# Side-chain lessons from a minibinder against an EsaB/YukD family protein

An aspartate on one of the target's strands offers a charged anchor beside an otherwise largely nonpolar patch. The target is an EsaB/YukD family protein from Lachnospiraceae, or possibly one domain of it, and the binder is a helical miniprotein of 64 residues. All structures and outcomes here are model predictions, untested by experiment.

Target sequence: MILVDIYIPSVDKNYDFQVNENISVDNLTMEISEMIGNETKSGKIRETEDFMLCSLDQNKVLKKYNTLKDCGIKNGSRLMLV

Starting binder: NDEISESDLAMLRIVASAAREVVEGKGLSEEAFEKLADKLEGEVKSRKAREVIRILRRIVRASN

Co-folded model of the target and the binder:
């Protein structure tokens, strides 16, 4: 389990997310999308899975089918979901 | 002003969508993206929105 900071500009909030480092980027993006959708339940439809997860520390897009570990993501890593 | 307005959010979504197209190789050139990002960076009002656009520009540059 690692703790990551995820900034989401669409809601202008940072979230601390404790996740298994062996989770795929694709699955993590889905979990974050569900969390945001639950938080904004006032009729908003679920967004597509077209979100892009980026590392602010590495200045790159994380590949969907890699794990966080494969991408070099560790405790205290800073991510952005756009 | 640090607050991100709805207008700024709309512009961020435009820049993020364009960045995704460049990174995913979907036909948008880095040059076209940079012109769009440069224009919208000048139009957003919040410092935080400008920072997000600058981050997206760095990500696109690093993808090449």
């Amino acid at each position: 389990m690692i703790l990551v900071d995820i900034y989401i500009p669409s809601v202008d909030k940072n979230y601390d997310f404790q996740v298994n480092e062996n989770i795929s980027v694709d699955n993590l993006t889905m979990e974050i999308s569900e969390m945001i959708g639950n938080e904004t339940k006032s009729g908003k439809i679920r967004e597509t899975e077209d979100f892009m997860l980026c590392s602010l520390d590495q200045n790159k897009v994380l590949k969907k089918y890699n794990t966080l570990k494969d991408c070099g993501i560790k405790n205290g890593s800073r991510l952005m979901l756009v | 002003n640090d607050e991100i307005s709805e207008s700024d959010l709309a512009m961020l979504r435009i820049v993020a969508s364009a960045a995704r197209e460049v990174v995913e190789g979907k036909g948008l050139s880095e040059e076209a993206f940079e012109k769009l990002a440069d224009k919208l960076e000048g139009e957003v009002k919040s410092r935080k929105a400008r920072e997000v656009i600058r981050i997206l520009r760095r990500i696109v540059r690093a993808s090449n």

At the start, that aspartate, D12, formed a salt bridge with binder K48. The binder's first helix lay against target S10, D50, M52, V61 and V82, while its third covered Y7, P9, M80 and several residues from C54 to K60. Each mutant was made from, and compared with, the baseline, meaning the best design up to that point.

## N to D at position 1, V to I at 52, I to V at 59

The calculation strongly disfavored this mutant, which could not be placed reliably on the target. Binder N1 had made no lasting contact, but V52 had rested against target Y7 and P9, and I59 against C54, N59 and K60. Resizing two packed side chains may have spoiled the fit.

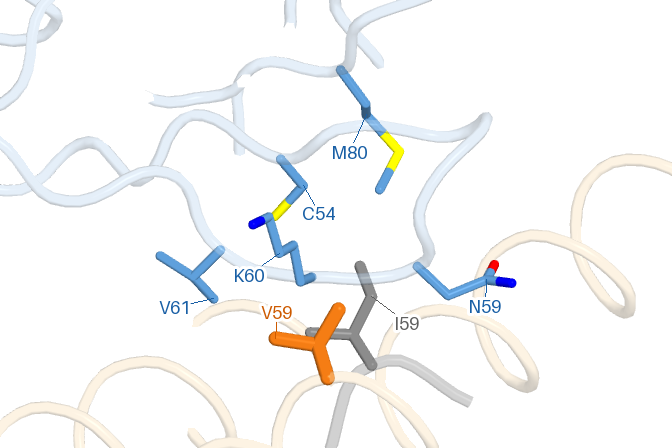
I to V at position 59 near target C54, N59, K60, V61 and M80, with the old side chain gray, the new one orange and target residues blue. Throughout, dashed lines are the polar contacts of just the one model drawn; the discussion ignores those that don't recur across predictions.

## L to I at position 9

This mutation was expected to help, and it entered the baseline. Isoleucine met target S10 as leucine had, while binder R58 gained a hydrogen bond to target N59. Branching nearer the backbone may have subtly reseated the first helix, though the local contacts do not show how.

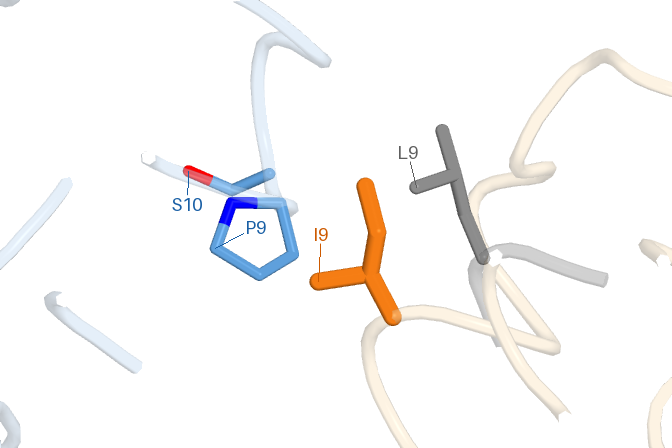
L to I at position 9 beside target P9 and S10.

## A to Q at position 19, V to A at 52, R to M at 58

These mutations were expected to hurt badly. The binder adopted another pose, in which none of the three new residues stayed in touch with the target. Binder A19 had only grazed target M52, but V52 had nestled against P9 and M80, and R58 had hydrogen-bonded to N59. Alanine offers less packing surface, and methionine cannot donate that bond, so either could have contributed.

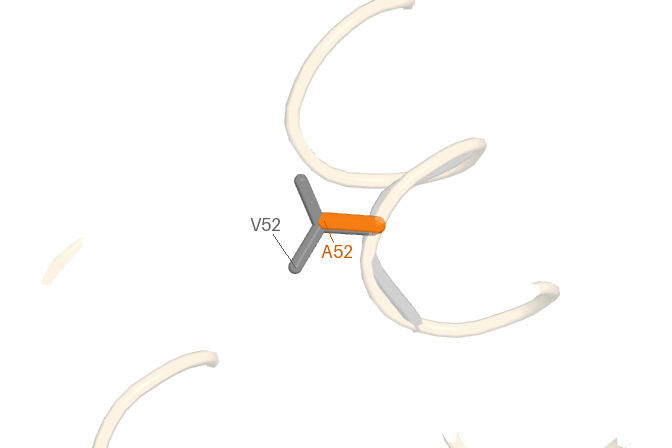
V to A at position 52, with the old binder overlaid on the new pose and no target residue near enough to draw.

## G to K at position 25, K to R at 48, V to I at 52

This combination was heavily disfavored. Binder position 25 stayed clear of the interface. R48 kept the salt bridge to target D12 and added a hydrogen bond to Y7, while I52 traded M80 for Y7. Farther along, binder I55 lost target M80 and R58 lost its bond to N59, suggesting that the bulkier residues displaced the third helix.

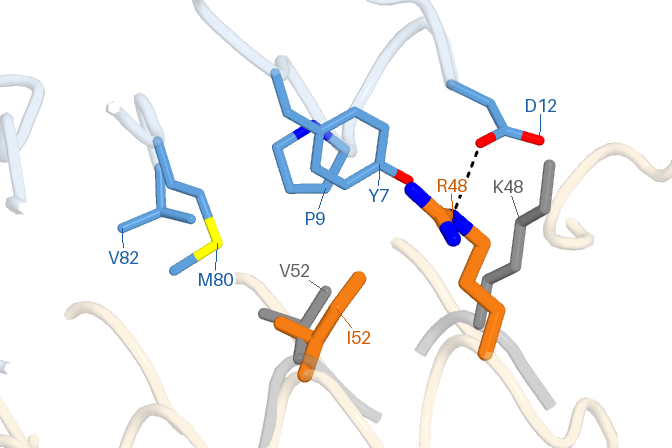
V to I at position 52 and K to R at 48 among target Y7, P9, D12, M80 and V82.

## L to E at position 12, K to Y at 48

The calculation came down firmly against this pair. Binder position 12 skimmed target P9 before and after, but uncharged Y48 could not replace lysine's salt bridge and merely brushed target Y7 and D12. Binder I9 also lost target S10, and V52 lost M80. The missing charge pair is a plausible cause, though not an isolated one.

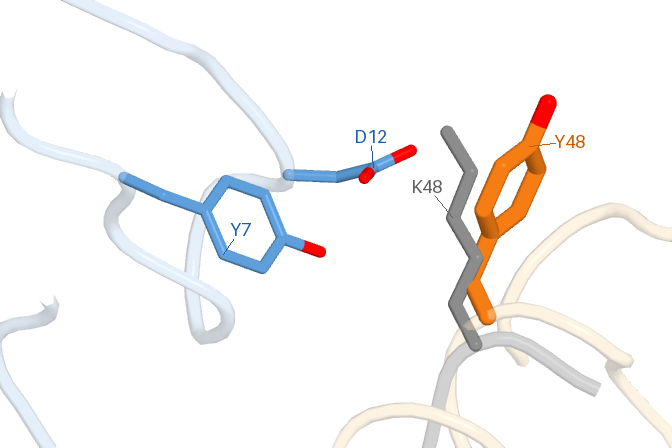
K to Y at position 48 beside target Y7 and D12.

## A to Q at position 16, V to I at 23

This mutant was favored and became the baseline. Binder A16 had touched only target V82, whereas glutamine also reached M52 and hydrogen-bonded to the backbones of D50 and V82. Its long side chain and amide tip suit a spot where nonpolar groups adjoin accessible backbone. I23 made less contact with target V61 than valine had, although the two effects were not separated.

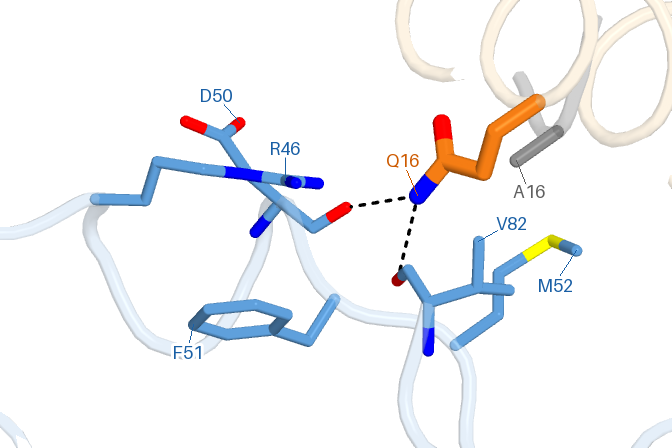
A to Q at position 16 with target R46, D50, F51, M52 and V82.

## E to R at position 3, R to K at 20, I to L at 23

The calculation was essentially indifferent, so the baseline stood. Binder K20 preserved arginine's packing against target D50 and M52 and its bond to the E49 backbone, losing only the bond to D50. Position 3 remained at the fringe of target D12 despite the charge reversal, and L23 just grazed M52 and V61.

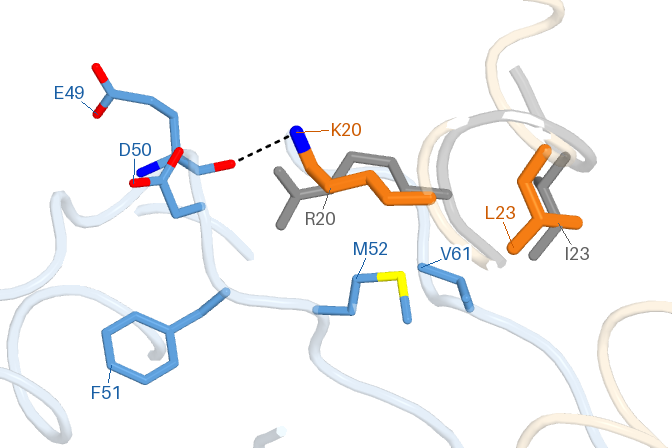
R to K at position 20 and I to L at 23 near target E49, D50, F51, M52 and V61.

## V to T at position 52

This single mutation was expected to hurt greatly. Threonine kept target P9 but lost M80, while binder I4 slipped from P9 and I9 from S10. Threonine has nearly valine's shape, with a hydroxyl replacing one methyl, so this spot probably needs nonpolar character as well as fit.

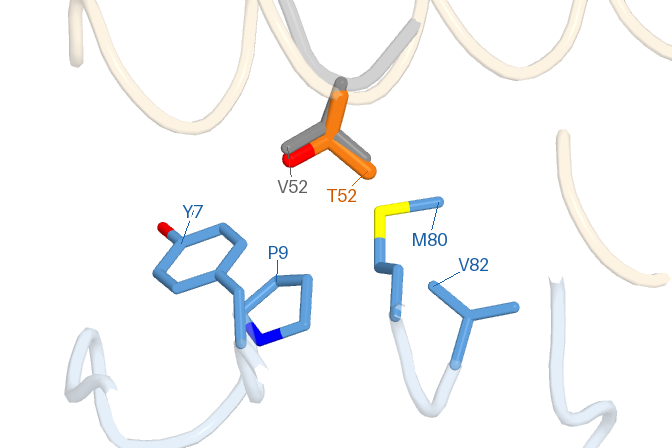
V to T at position 52 among target Y7, P9, M80 and V82.

## D to H at position 2, K to Y at 48, A to N at 62

This mutant was sharply disfavored and yielded no trustworthy complex. Binder D2 and A62 had been marginal, near target D12 and N59 respectively. Removing K48 again removed the charge partner of D12, the likeliest explanation.

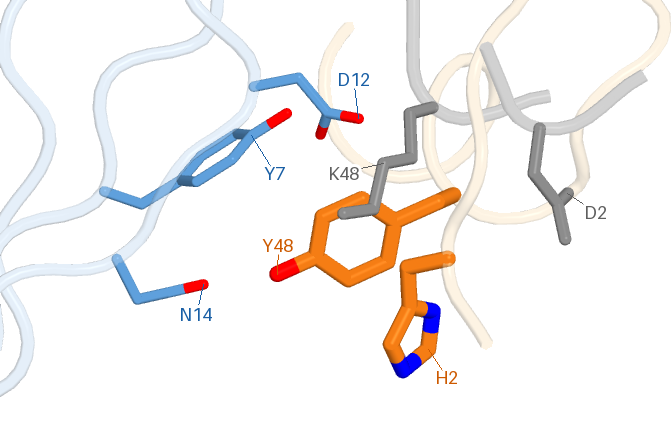
K to Y at position 48 and D to H at 2 near target Y7, D12 and N14.

## I to L at position 9, I to V at 23, V to I at 52

The calculation disfavored these mutations. Binder L9 loosened from target S10, V23 settled against M52 and V61, and I52 again exchanged M80 for Y7. Binder R13 gained a bond to the S10 backbone and Q16 reached P9, but Q16 lost D50 and M52, and I4 lost P9. The new contacts apparently did not repay the losses.

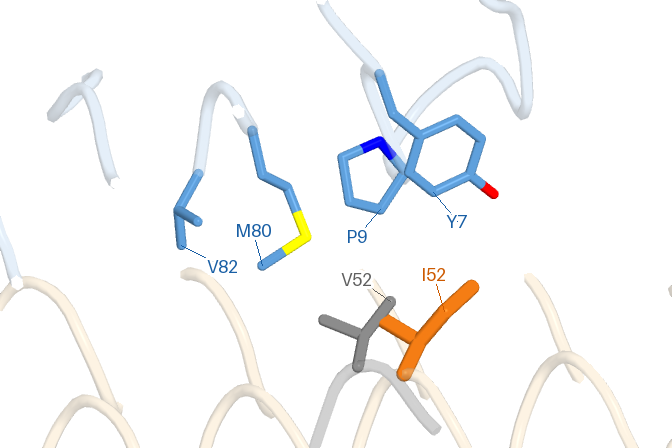
V to I at position 52 with target Y7, P9, M80 and V82.

## I to T at position 55, R to A at 58

Together these were expected to do considerable harm. Binder I55 had spanned target L56 and M80, but the smaller, more polar threonine reached only M80. Position 58 made only glancing contact with target N59 either way. Reduced nonpolar coverage may have mattered in this setting, but neither mutation was tried alone.

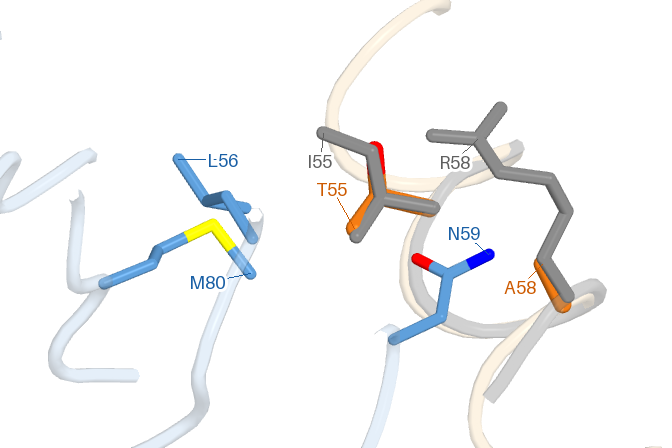
I to T at position 55 and R to A at 58 near target L56, N59 and M80.

## D to T at position 2, Q to L at 16

This pair was strongly disfavored, leaving the binder's placement uncertain. Binder D2 had scarcely met target D12, whereas Q16 had bonded to the backbones of D50 and V82. Leucine's side chain cannot form hydrogen bonds, which may explain the result.

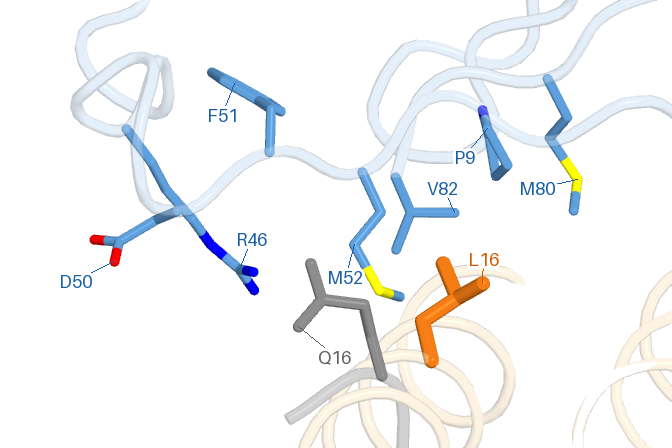
Q to L at position 16 amid target P9, R46, D50, F51, M52, M80 and V82.

## I to P at position 4

Proline was expected to hurt severely, and no dependable binding arrangement emerged. Binder I4, although in a loop, had leaned against target P9 and D12. Proline shortens that reach and restricts the backbone, and either change could be responsible.

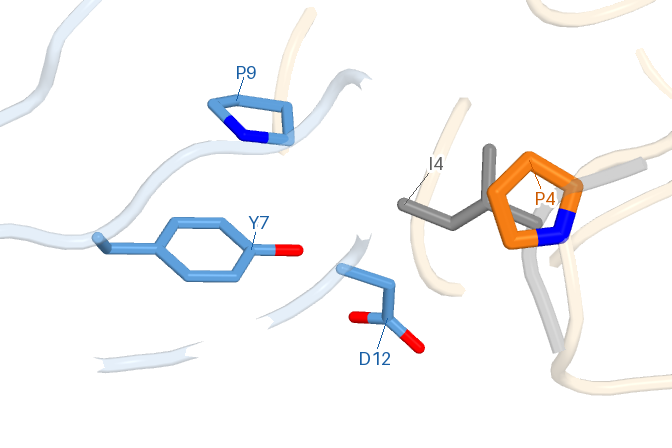
I to P at position 4 near target Y7, P9 and D12.

## R to Y at position 58, A to P at 62

The calculation weighed heavily against this mutant and found no convincing pose. Both original binder residues had only skirted target N59, so lost contacts explain little. Proline lacks the backbone NH used in helical hydrogen bonding and may have disrupted the end of the third helix.

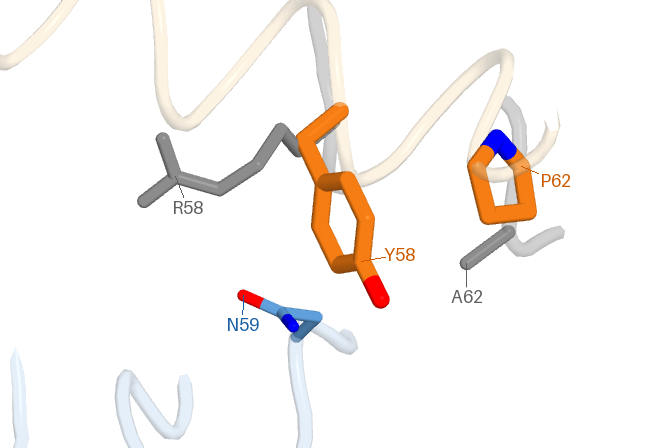
R to Y at position 58 and A to P at 62 near target N59, with the mutant overlaid on the earlier pose.

## E to Q at position 3, I to V at 55

These mutations were expected neither to help nor to hurt, and were not kept. Binder V55 still spanned target L56 and M80 despite being a carbon smaller, and position 3 stayed peripheral to D12.

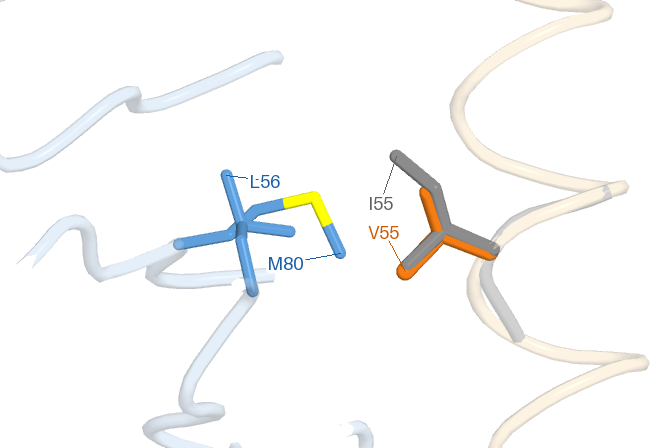
I to V at position 55 beside target L56 and M80.

## I to V at position 23

On its own, this reversion was strongly disfavored. Valine sat more closely against target M52 and V61, and binder R20 gained a bond to the V82 backbone. However, binder Q16 lost target D50 and M52, and I4 lost P9. A closer local fit seems to have shifted the binder at a cost elsewhere.

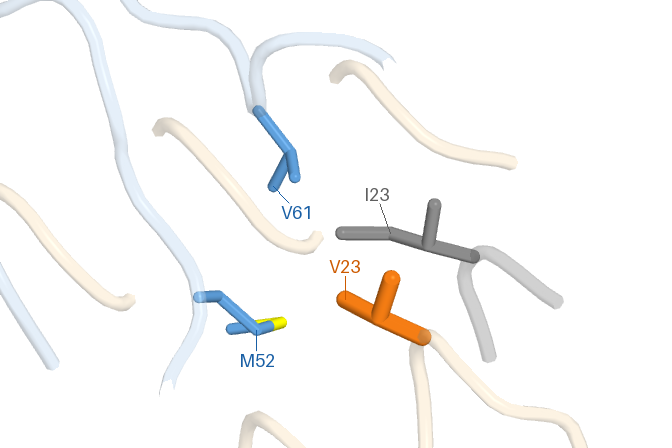
I to V at position 23 beside target M52 and V61.

## I to V at position 23, I to T at 55, L to M at 56

The calculation favored this mutant, making it the new baseline. Binder V23 again met target M52 and V61, with the same losses at Q16 and I4, and T55 touched M80 but not L56. Binder M56 now reached target P9, where leucine had only brushed M52, M80 and V82. Binder I9 added target D12, and R13 bonded to the S10 backbone.

V23 and T55 had each appeared in disfavored mutants, so flexible methionine may have made their arrangement workable. It was never tried alone, however, and the credit belongs to the combination.

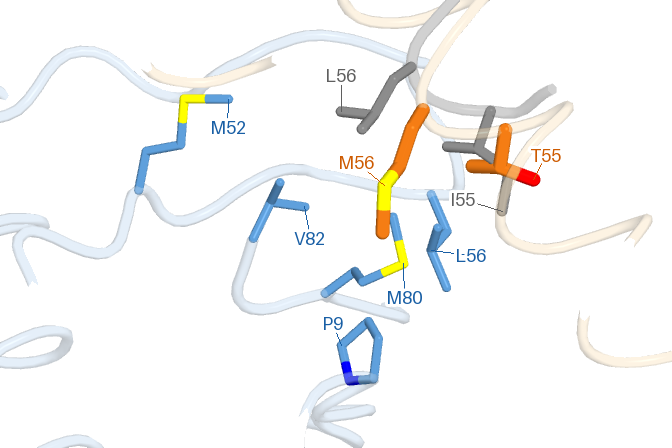
L to M at position 56 and I to T at 55 with target P9, M52, L56, M80 and V82.

## The resulting design

That last mutant was the best overall, strongly favored over the start and modelled with a confident interface. It carried five changed residues: I9, Q16, V23, T55 and M56.

Final binder: NDEISESDIAMLRIVQSAAREVVEGKGLSEEAFEKLADKLEGEVKSRKAREVIRTMRRIVRASN

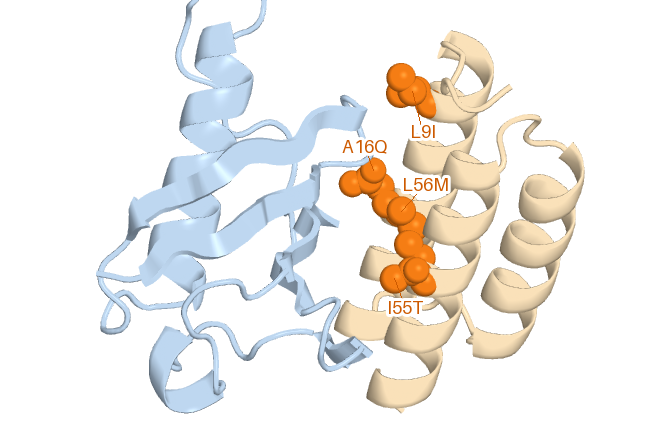
The final complex, with the target pale blue, the binder pale orange and side chains that differ from the start as orange spheres.

## What this target wants from a binder

The predictions favor a positive side chain at binder position 48, opposite target D12, and a compact nonpolar valine at 52, against Y7 and P9. They also favor isoleucine at binder positions 4 and 9, along target S10 and D12. Isoleucine at 59 covered target C54, N59 and K60, though its role was never isolated.

The first helix appears to need long polar side chains that reach the target's backbone. In the final model, binder R13 and Q16 bonded to target S10, and R20 to D50 and V82. Binder positions 23, 55 and 56 are best chosen together, since valine, threonine and methionine there were favored as a set.

The predictions argue against threonine at binder position 52 and proline at 4. Less directly, because other mutations accompanied them, they discourage alanine or isoleucine at 52, tyrosine at 48, leucine at 16 and proline at 62.